# Changing a nanobody against a WYL domain-containing protein

Target, a WYL domain-containing protein from an Acidobacteriota bacterium: MVDAMELQSACDASLRFAIENKRLVCFLYNSKWRVAEPHDYGVKHGASRLLVYQVRGESSGIVRGWKLLDTAKIDQLAVLEATFRGTRGRPDQHHIHWDELFARVR

Starting nanobody, numbered sequentially along the chain: EVQLLESGGGLVQAGDSLRLSCAASGRTSSINIIGWFRQAPGKEREFVAAIGWSSGTTYYADSVKGRFTISRDNAKNTVYLQMNSLKPEDTAIYYCAALLVRFIDLQVDAGFYAYWGQGTQVTVSS

All structures and outcomes here are computed rather than measured, with each effect inferred by comparing predicted interfaces.

## Valine 101 to phenylalanine, phenylalanine 112 to tyrosine

In the binder's CDR3 loop, Val101 rests on target Cys26 and Trp33, while Phe112 grazes target Leu24, Val35 and Leu80. Do these changes bring a predicted gain, a loss or no change?

A gain, so this variant becomes the template, the best design so far. Phe101 extends its reach to target Val35, and Tyr112 settles against target Leu24 and Ala82. Binder Gly111 adds a backbone hydrogen bond with target Glu81, though binder Phe103 leaves target Trp33. The larger side chains may cover this nonpolar surface better, but their contributions cannot be separated.

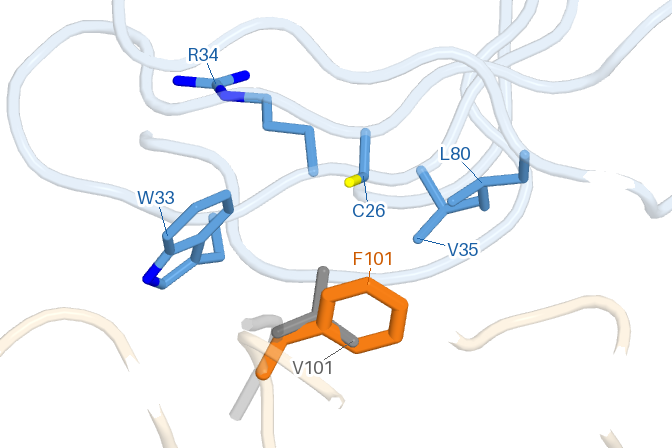
Valine 101 to phenylalanine, with the old side chain gray, the new one orange and target Cys26, Trp33, Arg34, Val35 and Leu80 blue. These views use one predicted model apiece and draw its polar contacts as dashes; a bond that most other predictions lack is treated as absent in the text.

## Serine 30 to methionine

Binder Ser30, in CDR1, hydrogen-bonds to target Gln76. How would methionine change the modelled engagement?

It weakens engagement, and the template stays. Met30 only brushes Gln76, and binder Arg27 loses its hold on target Asp75 and Gln76. A long side chain without a hydroxyl probably unsettles this polar patch.

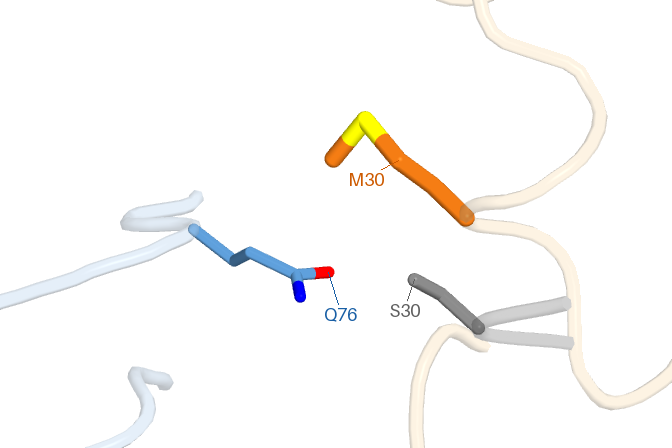
Serine 30 to methionine, beside target Gln76.

## Tyrosine 113 to lysine

Binder Tyr113, in CDR3, makes only glancing contact with target Leu80. In which direction does lysine push predicted binding?

Sharply downward, so Tyr113 is kept. The variant has no reliable placement on the target. Such a faint contact hardly explains the loss; the ring may support the shape of the loop itself.

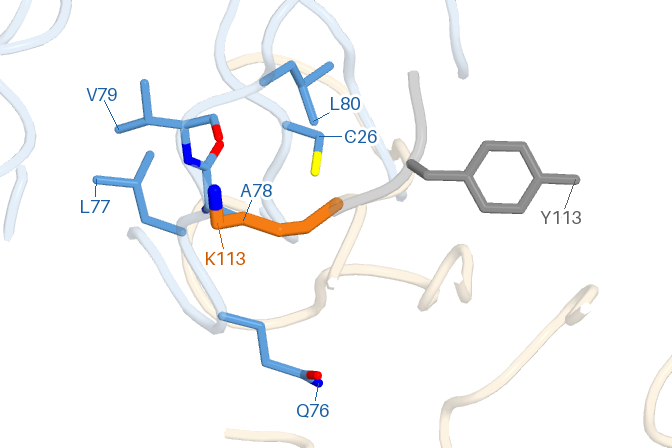
Tyrosine 113 to lysine, laid onto the earlier pose near target Cys26 and Gln76 through Leu80.

## Glycine 111 to arginine

Binder Gly111, in CDR3, forms backbone hydrogen bonds with the backbone of target Glu81 and Ala82. Is the arginine variant predicted to hold on more tightly?

Seemingly yes, and it becomes the template. Arg111 preserves those bonds and also lies against both residues. The added surface probably helps, and a positive charge may suit the acidic neighbor, although no salt bridge appears.

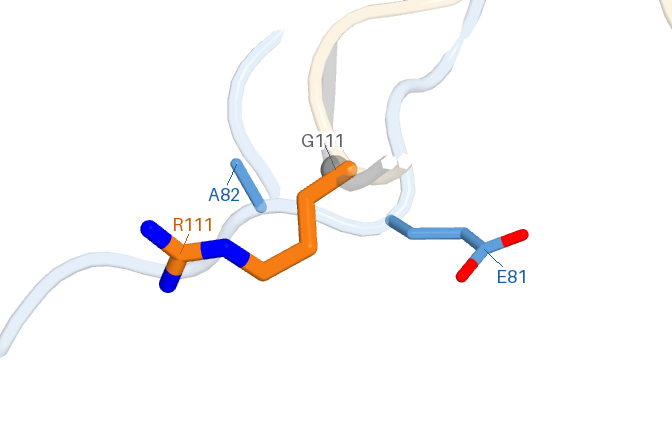
Glycine 111 to arginine, beside target Glu81 and Ala82.

## Threonine 57 to serine, leucine 106 to threonine, tyrosine 115 to arginine

Binder Thr57, in CDR2, has no lasting contact with the target. In CDR3, Leu106 leans on target Arg56 and Tyr115 skims target Ala78. What happens to predicted binding in this variant?

It likely goes up, and all three changes enter the template. Ser57 and Thr106 stay clear of the target, while Arg115 lightly meets target Gln76, Leu77 and Ala78. Binder Phe101 shifts from target Cys26 and Val35 toward Gly57, and binder Leu100 loses a backbone hydrogen bond to target Trp33. These mixed effects do not explain the gain or single out one change.

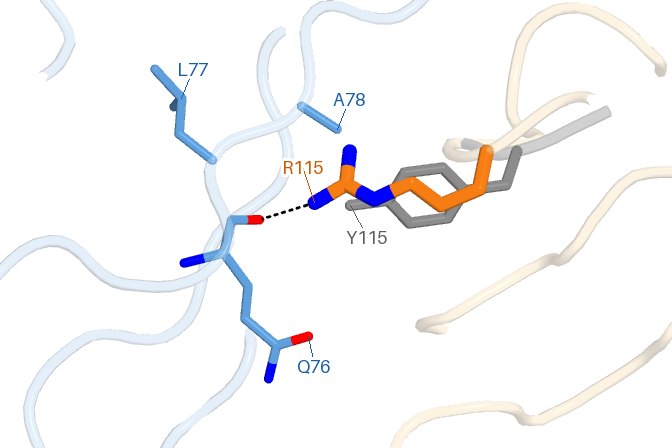
Tyrosine 115 to arginine, beside target Gln76, Leu77 and Ala78.

## Serine 54 to arginine

Binder Ser54 sits in CDR2, out of regular contact with the target. Should we expect a gain, a loss or no change from arginine?

Essentially no change is predicted, and the template stands. Arg54 finds no partner either, which suggests that extra length and charge offer little here.

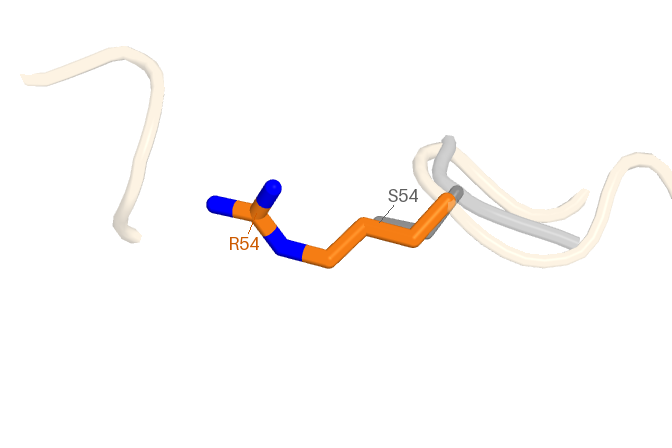
Serine 54 to arginine, with no target residue close enough to draw.

## Arginine 27 to asparagine, phenylalanine 101 to leucine, arginine 111 to glutamate

Binder Arg27, in CDR1, forms a salt bridge with target Asp75 and touches Gln76. In CDR3, Phe101 covers target Trp33 and Gly57, and Arg111 runs along target Glu81 and Ala82. How would these changes alter the modelled engagement?

They weaken it greatly and are dropped. The binder adopts another pose, with Asn27 unengaged, Leu101 on target Trp66, and Glu111 against target His97 and salt-bridged to Lys44. Losing the charge pair with Asp75, removing a ring and bringing an acid near Glu81 could each disfavor the original site.

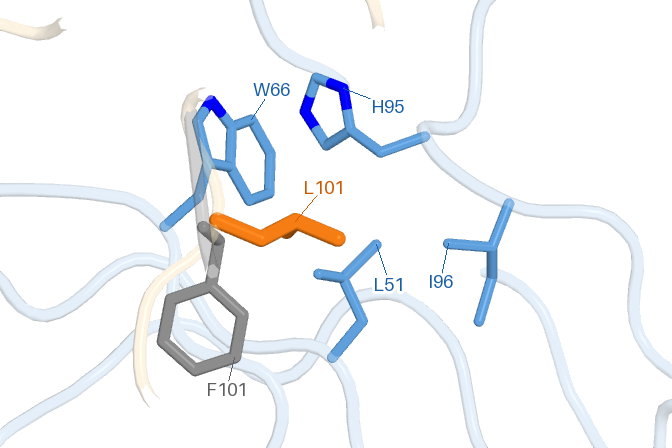
Phenylalanine 101 to leucine, with the old binder laid onto the new pose near target Leu51, Trp66, His95 and Ile96.

## Tyrosine 112 to glutamine, alanine 114 to tyrosine

In the binder's CDR3, Tyr112 rests against target Ala82, and Ala114 just reaches target Ala78 and Leu80. Which way do these changes push predicted binding?

Steeply downward, leaving the template as it is. No dependable pose emerges, so there are no new contacts to read. Glutamine may miss the ring's support, or tyrosine may crowd the space alanine occupied.

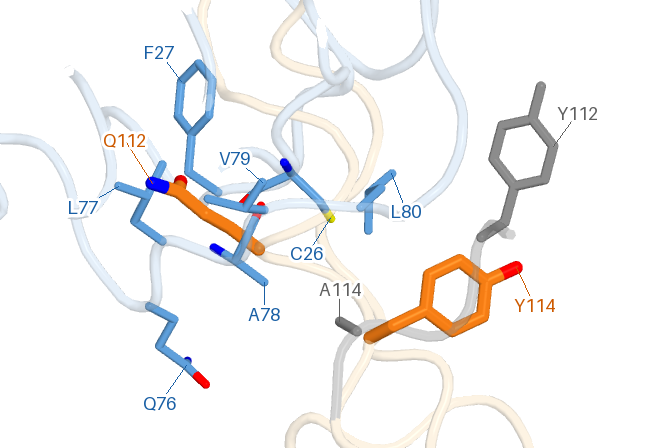
Alanine 114 to tyrosine and tyrosine 112 to glutamine, laid onto the earlier pose near target Cys26, Phe27 and Gln76 through Leu80.

## Arginine 27 to lysine

Binder Arg27 pairs its charge with target Asp75 and lies against Gln76. Does the lysine variant grip more tightly in the prediction?

Seemingly not; its grip stays similar, and the template keeps arginine. Lys27 reproduces both interactions, while binder Phe101 picks up target Arg56. A long, positive side chain appears sufficient here.

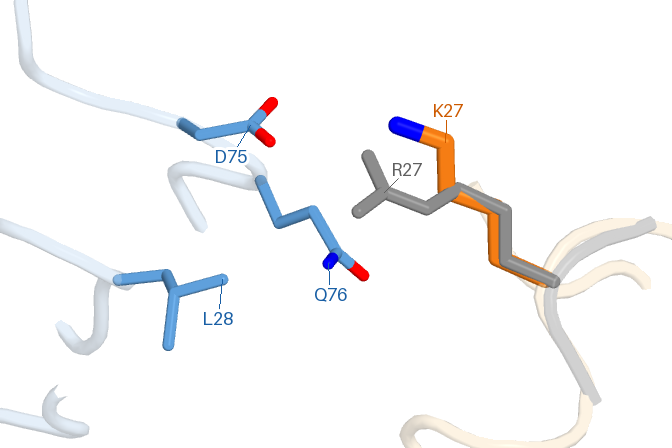
Arginine 27 to lysine, beside target Leu28, Asp75 and Gln76.

## Glutamine 107 to glutamate, valine 108 to threonine

Binder Gln107 and Val108 lie in CDR3, and neither consistently touches the target. What becomes of predicted binding in this variant?

It likely rises, and both changes join the template. Glu107 and Thr108 also remain off the target, so contacts do not account for the gain. More polar side chains may suit this stretch of loop.

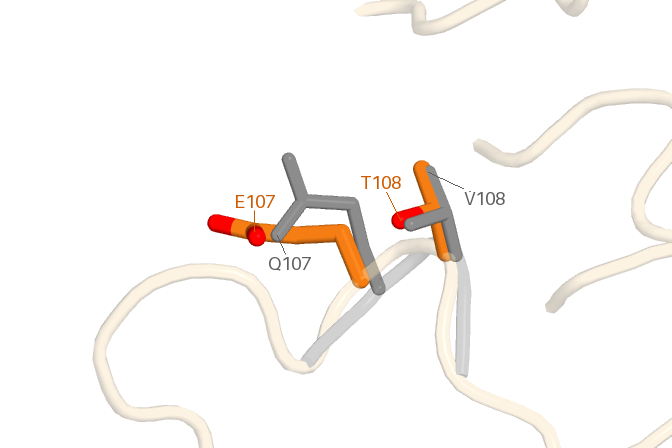
Glutamine 107 to glutamate and valine 108 to threonine, with no target residue close enough to draw.

## Phenylalanine 101 to glycine

Binder Phe101 spans target Trp33, Arg56 and Gly57. Is the prediction for glycine a gain, a loss or no change?

A loss, so phenylalanine stays. Gly101 hardly reaches Trp33, and binder Arg115 loses a hydrogen bond to the backbone of target Leu77. Binder Phe103 now meets target Cys26, Trp33 and Arg34, but apparently cannot make up for the missing ring.

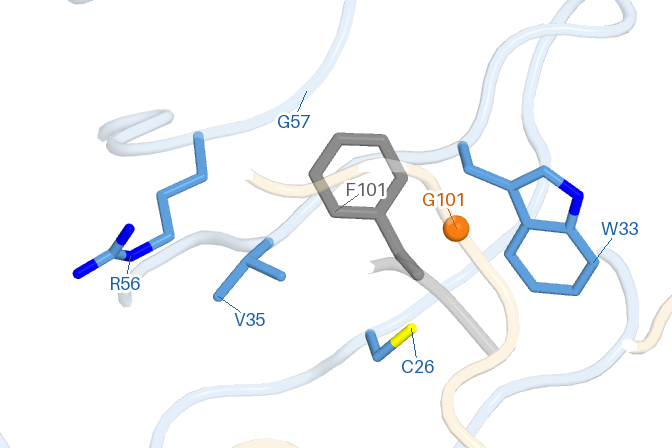
Phenylalanine 101 to glycine, near target Cys26, Trp33, Val35, Arg56 and Gly57.

## Leucine 100 to aspartate, phenylalanine 101 to tyrosine

In the binder's CDR3, Leu100 and Phe101 both press on target Trp33, and Phe101 also meets Arg56 and Gly57. How would these changes affect the modelled engagement?

They weaken it severely, and neither is kept. The binder docks differently, with Asp100 unengaged and Tyr101 against target Leu68, His95 and Ile96. Burying a charge against tryptophan is probably costly, though tyrosine's hydroxyl may share the blame.

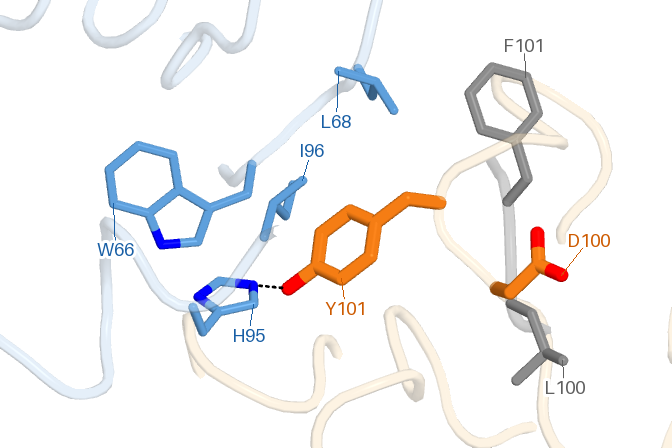
Phenylalanine 101 to tyrosine and leucine 100 to aspartate, with the old binder laid onto the new pose near target Trp66, Leu68, His95 and Ile96.

## Isoleucine 104 to glycine

Binder Ile104, in CDR3, has no persistent partner on the target. In which direction does glycine move predicted binding?

Upward, making this variant the template. Gly104 has no partner either, so the effect is presumably indirect. Glycine's freedom to bend may help the neighboring residues settle.

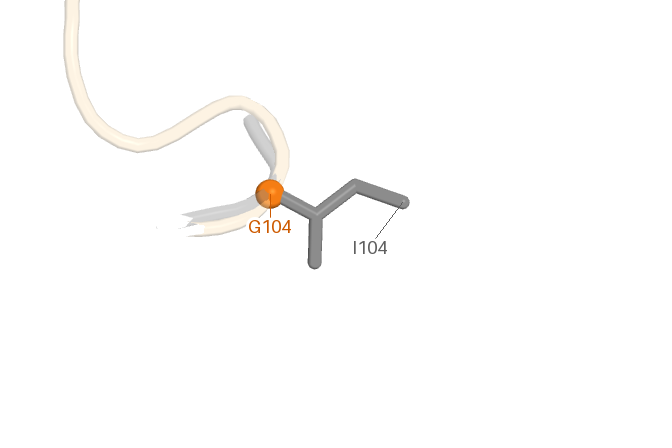
Isoleucine 104 to glycine, with no target residue close enough to draw.

## Leucine 100 to phenylalanine

Binder Leu100 nestles against target Trp33. Is the phenylalanine variant expected to hold on more tightly?

Seemingly not; the grip is about the same, and the template retains leucine. Phe100 still meets Trp33, but binder Phe101 slips off target Arg56 and Glu58. Any benefit from the larger side chain may be offset by disturbing its neighbor.

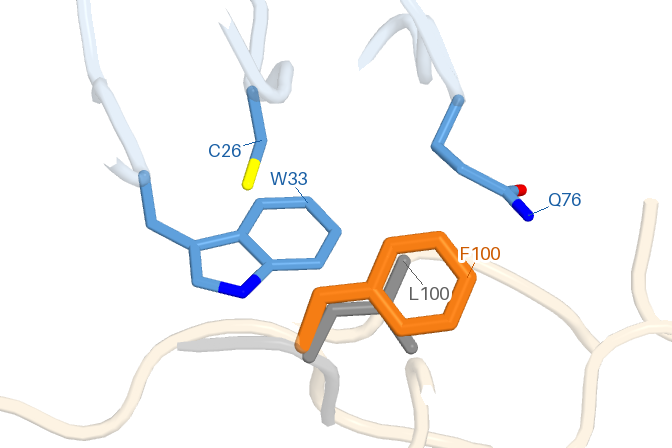
Leucine 100 to phenylalanine, near target Cys26, Trp33 and Gln76.

## Serine 30 to asparagine, leucine 100 to isoleucine, phenylalanine 103 to methionine

Binder Ser30 hydrogen-bonds to target Gln76 and, like binder Leu100, touches target Trp33. Binder Phe103, in CDR3, rests on target Arg56. What happens to predicted binding in this variant?

It likely falls a long way, so the template is unchanged. Asn30 keeps Trp33 but loses the hydrogen bond. Ile100 adds target Cys26 and Met103 adds target Val35, while binder Phe101 leaves target Glu58 and binder Arg115 loses its bond to target Leu77. The lost hydrogen bonds may outweigh the added nonpolar contact, though no single change can be blamed.

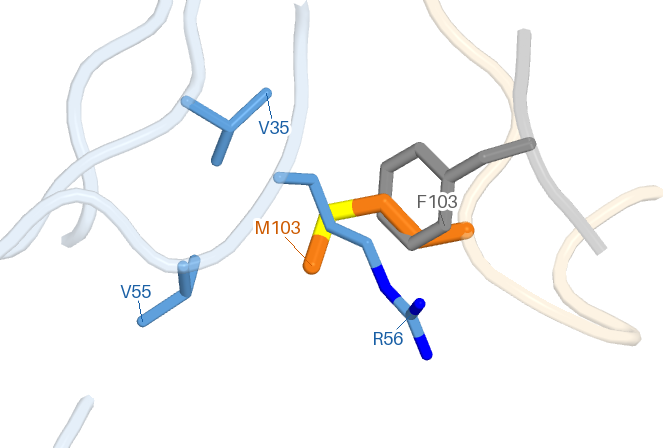
Phenylalanine 103 to methionine, near target Val35, Val55 and Arg56.

## Arginine 27 to leucine, serine 30 to threonine, phenylalanine 101 to lysine

In the binder's CDR1, Arg27 pairs with target Asp75 and touches Gln76, while Ser30 bonds to Gln76 and touches target Trp33. Binder Phe101 covers target Trp33, Arg56, Gly57 and Glu58. Do these changes give a predicted gain, a loss or no change?

A large loss, and they are set aside. Leu27 cannot form the salt bridge and only grazes Gln76. Thr30 touches Gln76 without a hydrogen bond, and Lys101 retains only Trp33. Binder Phe103 gains target Val35, Gly57 and a backbone hydrogen bond to Arg56, which seemingly cannot offset weakening both loops.

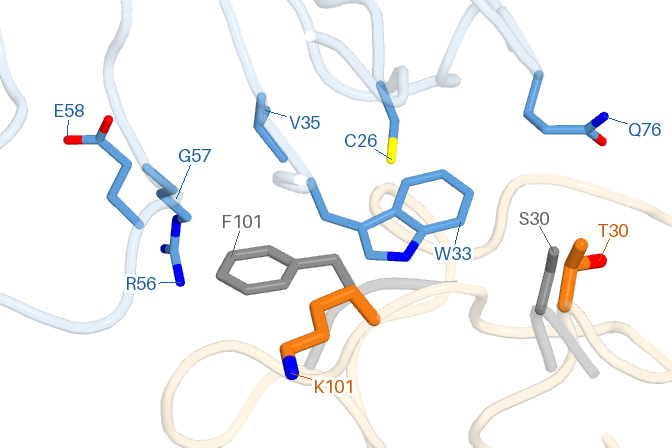
Phenylalanine 101 to lysine and serine 30 to threonine, near target Cys26, Trp33, Val35, Arg56 through Glu58, and Gln76.

## The resulting design

The best design overall is the template carrying Ser57, Phe101, Gly104, Thr106, Glu107, Thr108, Arg111, Tyr112 and Arg115. It is predicted to bind far better than the starting nanobody, with a confidently modelled interface.

Final nanobody: EVQLLESGGGLVQAGDSLRLSCAASGRTSSINIIGWFRQAPGKEREFVAAIGWSSGSTYYADSVKGRFTISRDNAKNTVYLQMNSLKPEDTAIYYCAALLFRFGDTETDARYYARWGQGTQVTVSS

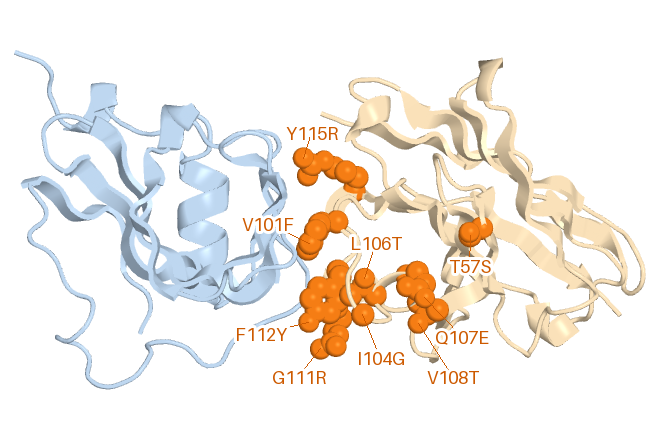
The whole final complex, with the target pale blue, the binder pale orange and side chains that differ from the start as orange spheres.

## What this target wants from a binder

The predictions favor nonpolar cover for target Trp33 and the nearby stretch from Arg56 to Glu58. Binder position 100 accepts leucine or phenylalanine, Phe101 spans the patch, and Phe103 rests on target Arg56.

Around target Asp75, Gln76 and Leu77, they favor polar partners. Arginine or lysine at binder position 27 supplies the salt bridge, Ser30 hydrogen-bonds to Gln76, and Arg115 bonds to the backbone of Gln76 and Leu77. At target Glu81 and Ala82, binder Arg111 combines backbone pairing with close contact, Tyr112 leans on Ala82, and framework Arg45 forms a salt bridge with Glu81.

The predictions argue against methionine at binder position 30, glycine at 101 and lysine at 113, even though Tyr113 makes little direct contact. Other warnings come only from combined changes: removing the charge at 27, placing acids at 100 or 111, putting lysine at 101, and pairing Gln112 with Tyr114. Away from the target, the predictions favor glycine at 104 and, more tentatively, polar residues at 106 through 108.